# Side-chain changes in an antibody Fv modelled against a Saprospiraceae protein

The starting design was an antibody Fv set against the strands and loops of a T9SS type A sorting domain-containing protein from a Saprospiraceae bacterium, possibly a single domain of it.

Target: MISFNSHQNFIKIEIFPNPAKENFVINVLDYNAEKMHLELFNLTGKRILIQRLFEGSNGIELGSVSSGVFVVKIFEQGRLVKSEKLIRL

Starting design: VH: EVQLQQSGPELVKPGASVKISCKASGYNFTLNYINWVKQSHGKSLEWIGDIPVLNDRPSYNQKFKARATLTVDKSSSTAYMELRSLTSEDSAVYYCVKNQIYVILLGPTAVWGTGTTVTVSS VL: DIVMTQSPASLAVSLGQRATISCRASKSVFEYGENFLHWYQQKPGQPPKLLIYLAKNLQSGVPVRFSGSGSGTDFTLNIHPVEEEDVATYYCQHHGWDRSTFGSGTKLEIK

Binder residues are prefixed HC (heavy chain) or LC (light chain), and numbering is sequential along each chain. CDR-H1 and CDR-H2 met target N23, F54, E55, S57, G59 and E61. CDR-H3 ran along target K46–I50 and reached S64 and V65, while the LC covered target K35–H37, R47, I50 and R52.

All structures and effects were computed, and none was measured experimentally. Each design was compared with the parent sequence, the best found up to that point.

## HC L31S, HC P52V and LC W97A

HC L31 (CDR-H1) lay against target N23 and G59, and HC P52 (CDR-H2) against target F54. LC W97 (CDR-L3) covered target K35, M36, H37 and R52. Here the changes lowered predicted binding sharply. No reliable binding arrangement emerged. Losing two large hydrophobic side chains may have contributed, but the effects could not be separated.

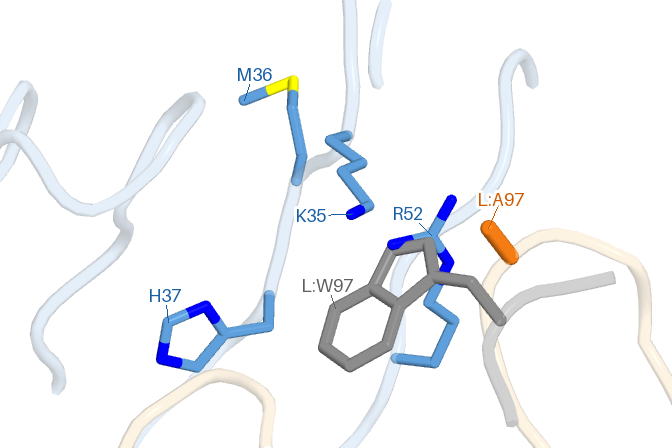
LC W97A beside target K35, M36, H37 and R52, with the old side chain gray, the new one orange and target residues blue. Here and below, any dashes link polar atoms that lie close in one sampled model; only those that persist from model to model count as bonds in the text.

## HC Y102F, HC L106E and LC F36Y

In CDR-H3, HC Y102 met target I50 through packing and a backbone hydrogen bond, and HC L106 touched target S64 and V65. LC F36 (CDR-L1) grazed target I50. The changes left the modelled binder about as potent as the parent sequence. HC F102 kept the packing without the bond, LC Y36 remained marginal, and HC E106 had no stable partner, suggesting that the lost contacts were dispensable in this combination.

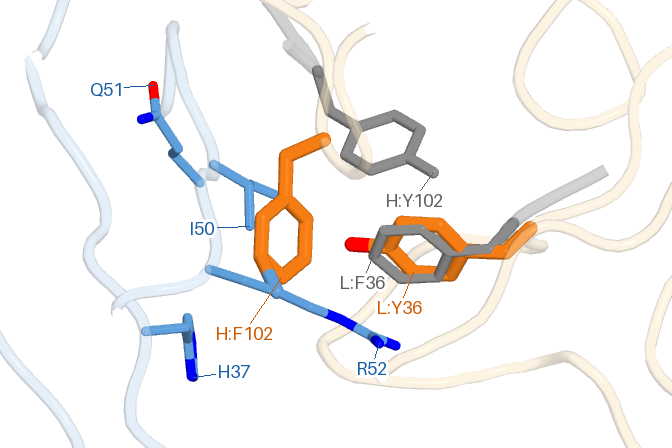
HC Y102F and LC F36Y near target H37, I50, Q51 and R52.

## HC N32G, HC V103L and HC L106M

HC N32 (CDR-H1) hydrogen-bonded to target E61, HC V103 (CDR-H3) brushed target I48 and L49, and HC L106 touched target S64 and V65. The changes had no appreciable effect on predicted binding. HC G32 lost the bond, HC L103 and HC M106 made only faint contact, and several interactions elsewhere disappeared. The contacts did not explain this tolerance.

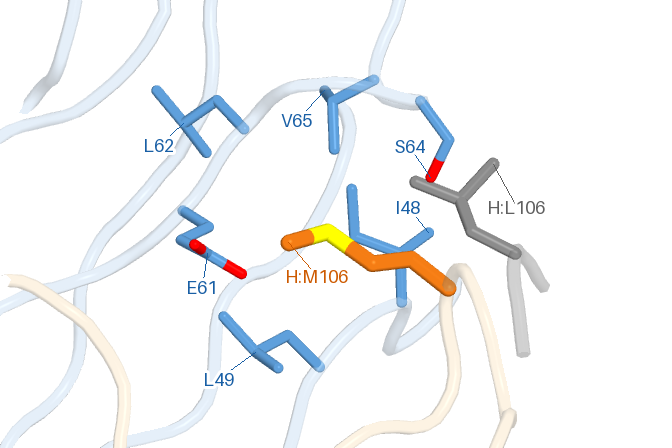
HC L106M near target I48, L49, S64 and V65.

## HC R57Y, HC T109Y and LC D98W

HC R57 (CDR-H2) formed a salt bridge with target E55, HC T109 (CDR-H3) had no lasting contact, and LC D98 (CDR-L3) grazed target R52. This design was a weaker predicted hit than the parent sequence. Neither tyrosine engaged the target. LC W98 lay against target K35, R52 and F54, while LC W97 lost its packing against target R52. Crowding by the added ring or removal of the salt bridge could have been responsible.

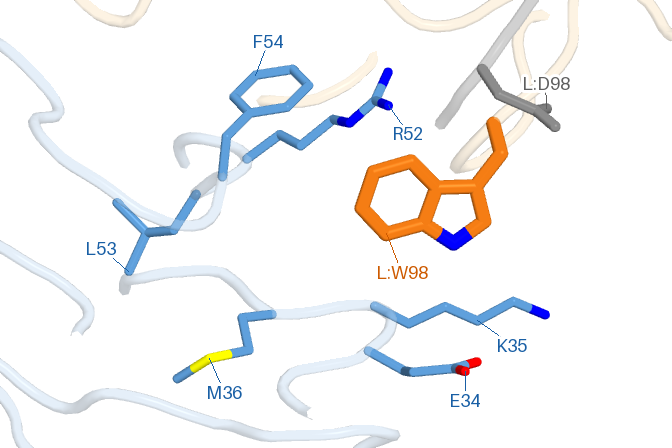
LC D98W near target K35, R52 and F54.

## LC D98L

LC D98 made only light contact with target R52. Here leucine kept predicted binding steady. It skimmed target E34 and R52, suggesting that the negative charge had contributed little in this setting.

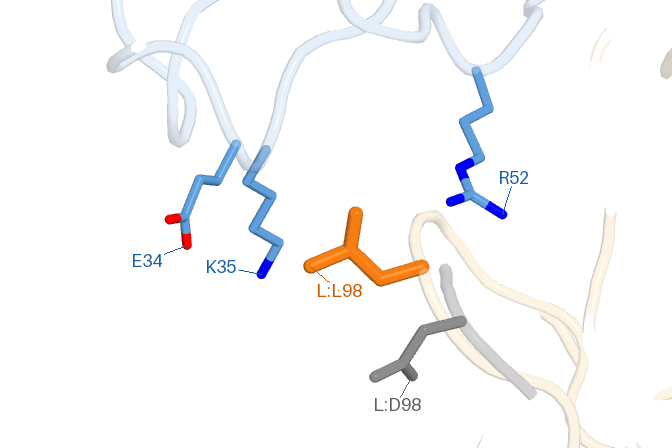
LC D98L near target E34, K35 and R52.

## HC L31N

HC L31 rested against target N23 and G59, with a backbone hydrogen bond to the latter. The change left the modelled binder about equally potent. Asparagine lost target N23 but kept both interactions with target G59, and HC I101 gained contact with target L49. A bond between backbones needs no particular side chain, which may explain the tolerance.

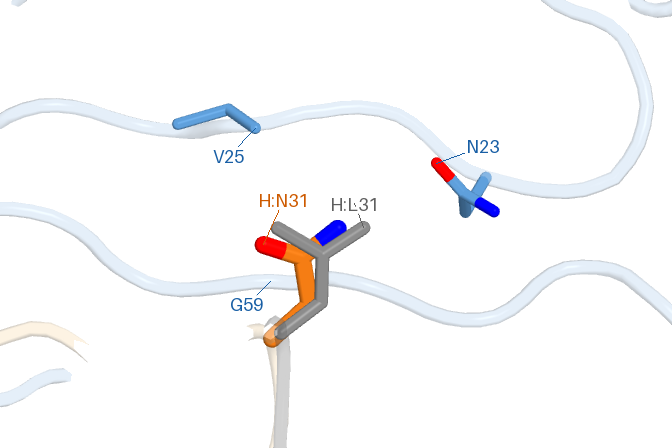
HC L31N near target N23, V25 and G59.

## HC P52M

HC P52 lay against target F54. Methionine had little effect on predicted binding. It preserved that contact, probably because either nonpolar side chain suited the ring. New interactions of HC N55 with the target S57 backbone and HC R57 with target F54 brought no evident benefit.

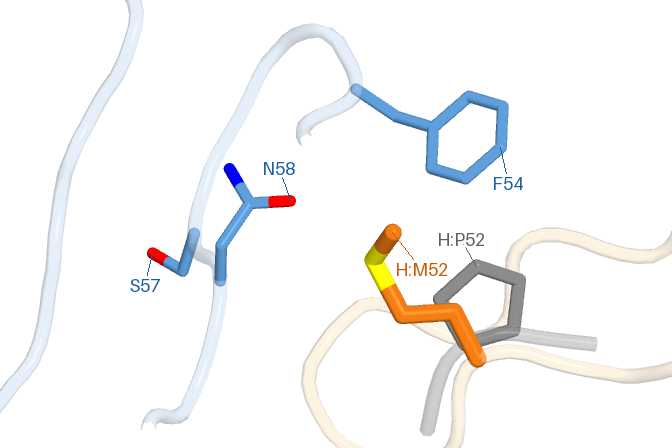
HC P52M near target F54, S57 and N58.

## LC G33D

LC G33 (CDR-L1) only brushed target R47. The aspartate design was a predicted hit comparable to the parent sequence. Contact remained slight, and no salt bridge formed despite the opposite charges.

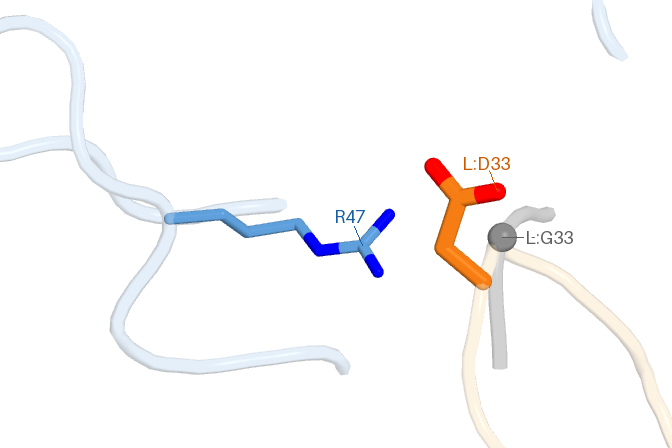
LC G33D near target R47.

## LC G33L

The same glycine at the edge of target R47 was replaced by leucine. Here the change held predicted binding level. Leucine also just grazed the arginine, so the position seemed too peripheral for charge or bulk to matter.

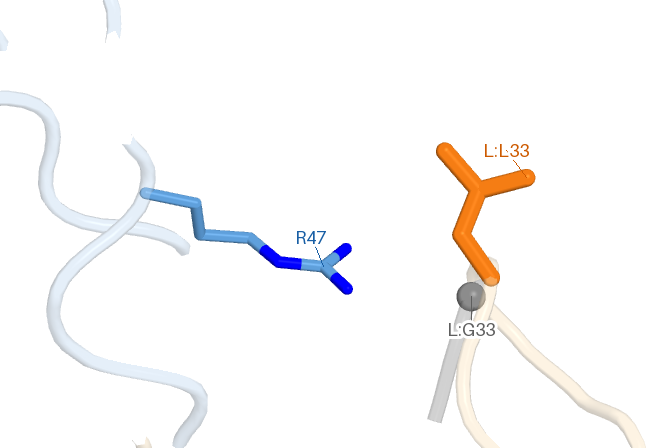
LC G33L near target R47.

## LC E34I, LC F36H and LC D98N

LC E34 (CDR-L1) formed a salt bridge with target R47, while LC F36 and LC D98 grazed target I50 and R52, respectively. The changes left modelled potency close to that of the parent sequence. LC I34 settled against target I50, and the other two made no persistent contact. LC Y32 exchanged target H37 and R47 for Q77, and LC W97 gained a hydrogen bond to the target M36 backbone. These new contacts may have offset the lost bridge.

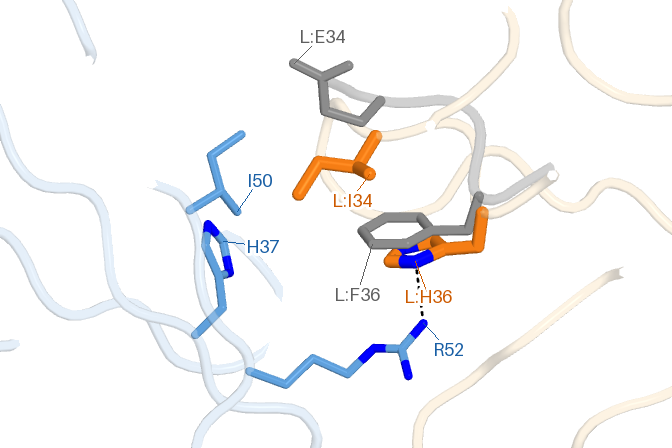
LC E34I and LC F36H near target H37, I50 and R52, with the old binder superposed on the new pose.

## HC L54M, LC G33D and LC W97F

HC L54 (CDR-H2) touched target S57, and LC G33 brushed target R47. LC W97 covered target K35–H37 and R52, with a backbone hydrogen bond to the arginine. The changes improved predicted binding, and this design became the parent sequence.

HC M54 extended across target V25, S57, N58 and G59. LC F97 kept target H37, R52 and the hydrogen bond, trading target K35 and M36 for I50. HC Y33 lost contact with target F54. Since LC G33D had been neutral alone and remained marginal, the gain probably came from the flexible methionine's reach, the smaller ring's fit, or both.

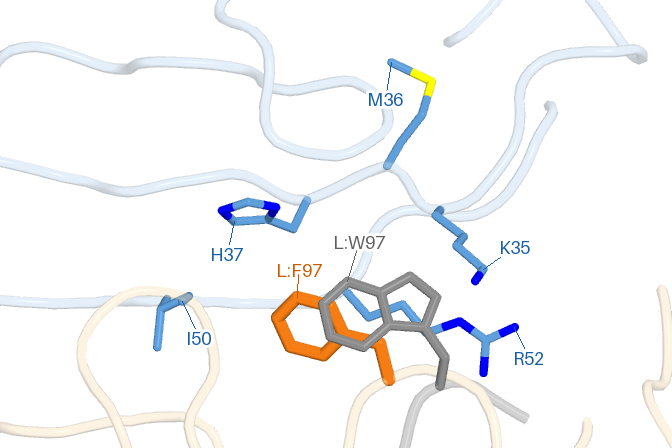
LC W97F near target K35, M36, H37, I50 and R52.

## HC L31F

In the new parent sequence, HC L31 touched target N23, G59 and E61. The phenylalanine design was a stronger predicted hit and was carried forward. The ring contacted target N23, V25, G59 and I60, and HC Y33 regained target F54. Glycine leaves a strand surface open, and the broad ring probably covered this patch better than leucine or asparagine had.

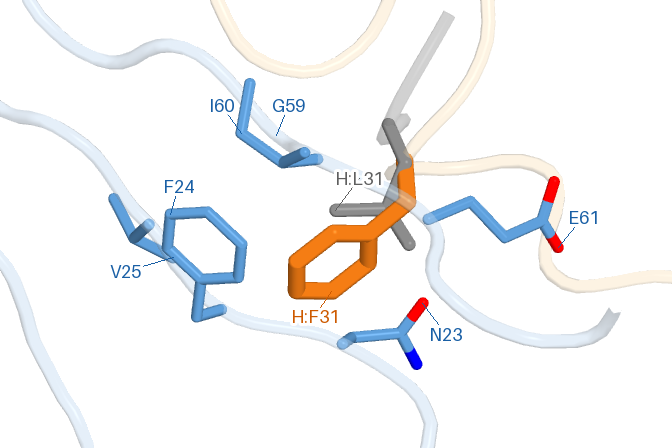
HC L31F near target N23, V25, G59 and I60.

## HC N55Y, HC R57W and LC Y32F

HC N55 (CDR-H2) touched target F54 and hydrogen-bonded to the target E55 backbone, while HC R57 paired with that glutamate's charge. LC Y32 (CDR-L1) lay against target H37 and I50, with a backbone hydrogen bond to target R47. Here the changes lowered predicted binding substantially.

HC Y55 rested on target E55 and G56 without the hydrogen bond, and HC W57 found no stable partner. LC F32 and HC Y102 lost target I50, and HC M54 lost target V25 and G59. Bulky rings may have suited this polar target loop poorly, although no change was tested alone.

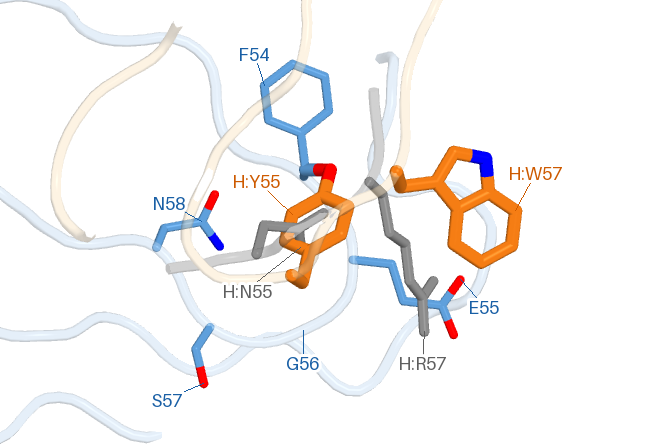
HC N55Y and HC R57W near target F54–N58.

## LC Y32N

LC Y32 spanned target H37 and I50. The change made the modelled binder less potent than the parent sequence. Asparagine kept target H37 and the backbone bond to target R47, but both it and HC Y102 lost target I50. The short polar side chain probably left the isoleucine poorly covered.

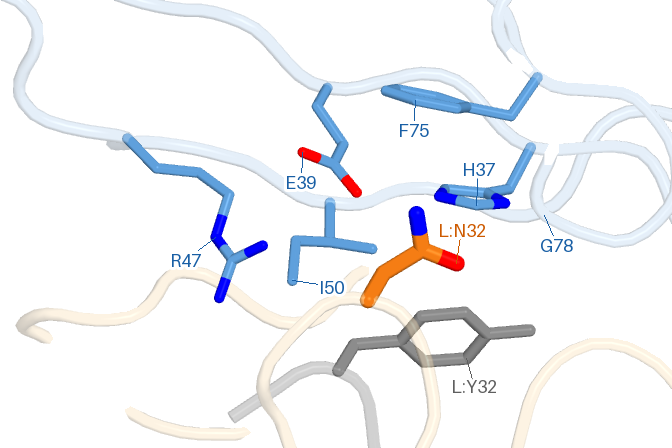
LC Y32N near target H37, R47 and I50.

## LC E34N

LC E34 was charge-paired with target R47. Asparagine weakened predicted binding. A hydrogen bond replaced the salt bridge, and the HC R57 bridge to target E55 and the HC Y102 packing against target I50 also disappeared. The neutral amide probably held the arginine less well, without the compensating nonpolar contact that isoleucine had made.

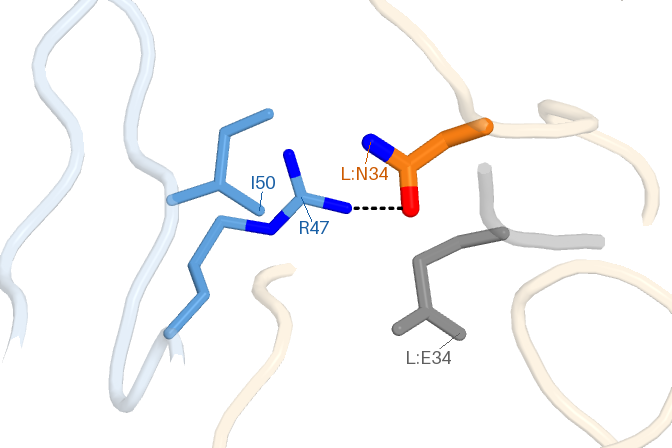
LC E34N near target R47 and I50.

## LC F97N

LC F97 sat against target H37, I50 and R52. The asparagine design was a weaker predicted hit than the parent sequence. It retained packing and the backbone bond at target R52 but lost target H37 and I50, and HC Y102 again left the isoleucine. This suggested that the ring's coverage mattered beyond the backbone bond.

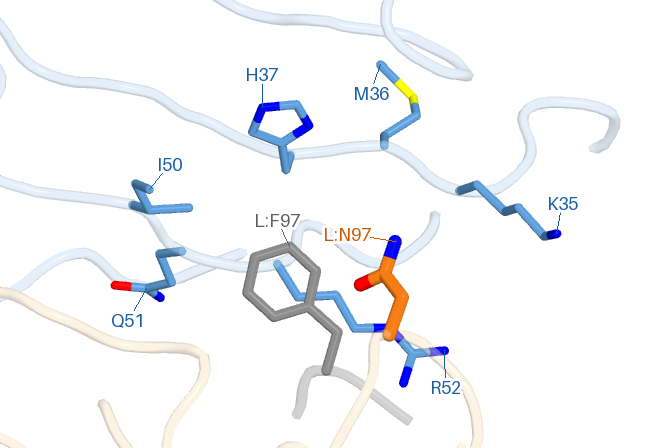
LC F97N near target H37, I50 and R52.

## HC Y33W

HC Y33 (CDR-H1) lay against target F54. Here tryptophan raised predicted binding, and the change was kept. It met the same phenylalanine, plausibly with a broader aromatic face. HC Y102 also gained target L49, while HC I104 lost target R47.

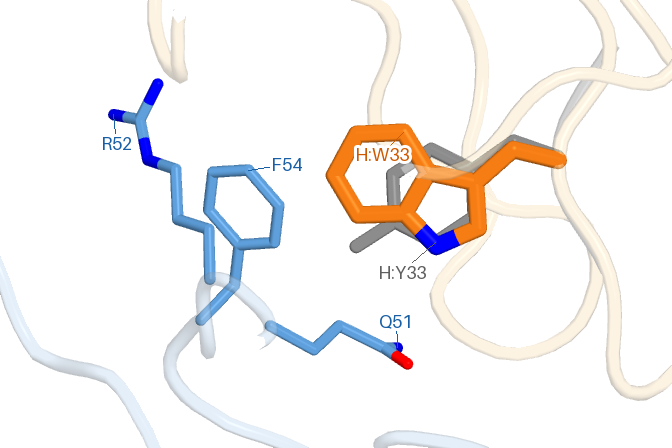
HC Y33W near target Q51, R52 and F54.

## Final design and the target's preferences

The best design carried HC L31F, HC Y33W, HC L54M, LC G33D and LC W97F. Its interface was modelled with confidence, and its predicted binding was far better than that of the starting design.

Final design: VH: EVQLQQSGPELVKPGASVKISCKASGYNFTFNWINWVKQSHGKSLEWIGDIPVMNDRPSYNQKFKARATLTVDKSSSTAYMELRSLTSEDSAVYYCVKNQIYVILLGPTAVWGTGTTVTVSS VL: DIVMTQSPASLAVSLGQRATISCRASKSVFEYDENFLHWYQQKPGQPPKLLIYLAKNLQSGVPVRFSGSGSGTDFTLNIHPVEEEDVATYYCQHHGFDRSTFGSGTKLEIK

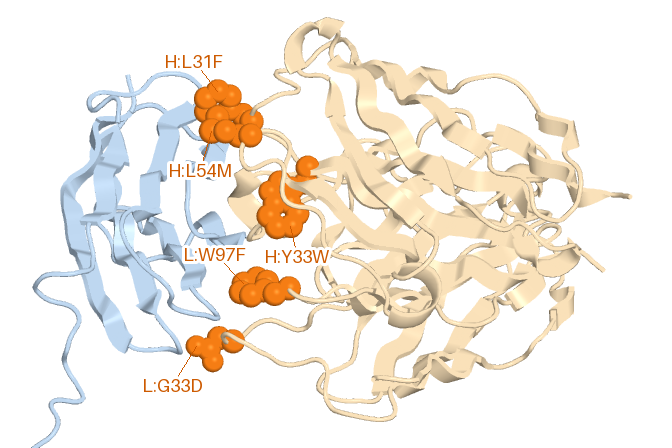
The final complex, with the target pale blue, the binder pale orange and side chains differing from the start shown as orange spheres.

The predictions favored broad nonpolar coverage of three patches. Phenylalanine at HC 31 suited target N23, V25 and G59, with methionine at HC 54 alongside, although the latter was never tested alone. Tryptophan at HC 33 suited target F54. Aromatic side chains at LC 32 and LC 97 suited target H37 and I50, with their backbones bonded to target R47 and R52. CDR-H3 added largely nonpolar contacts along target K46–I50.

At the polar margins, the predictions favored glutamate over asparagine at LC 34, opposite target R47, and retention of HC N55 and HC R57 near target E55, though the HC R57 bridge was not evident in the final model. They disfavored short polar replacements for the LC 32 and LC 97 rings, combined shrinking of HC 31 and LC 97, and combinations placing aromatics at HC 55 or HC 57. Added bulk or charge at the peripheral LC 33 offered no predicted gain on its own.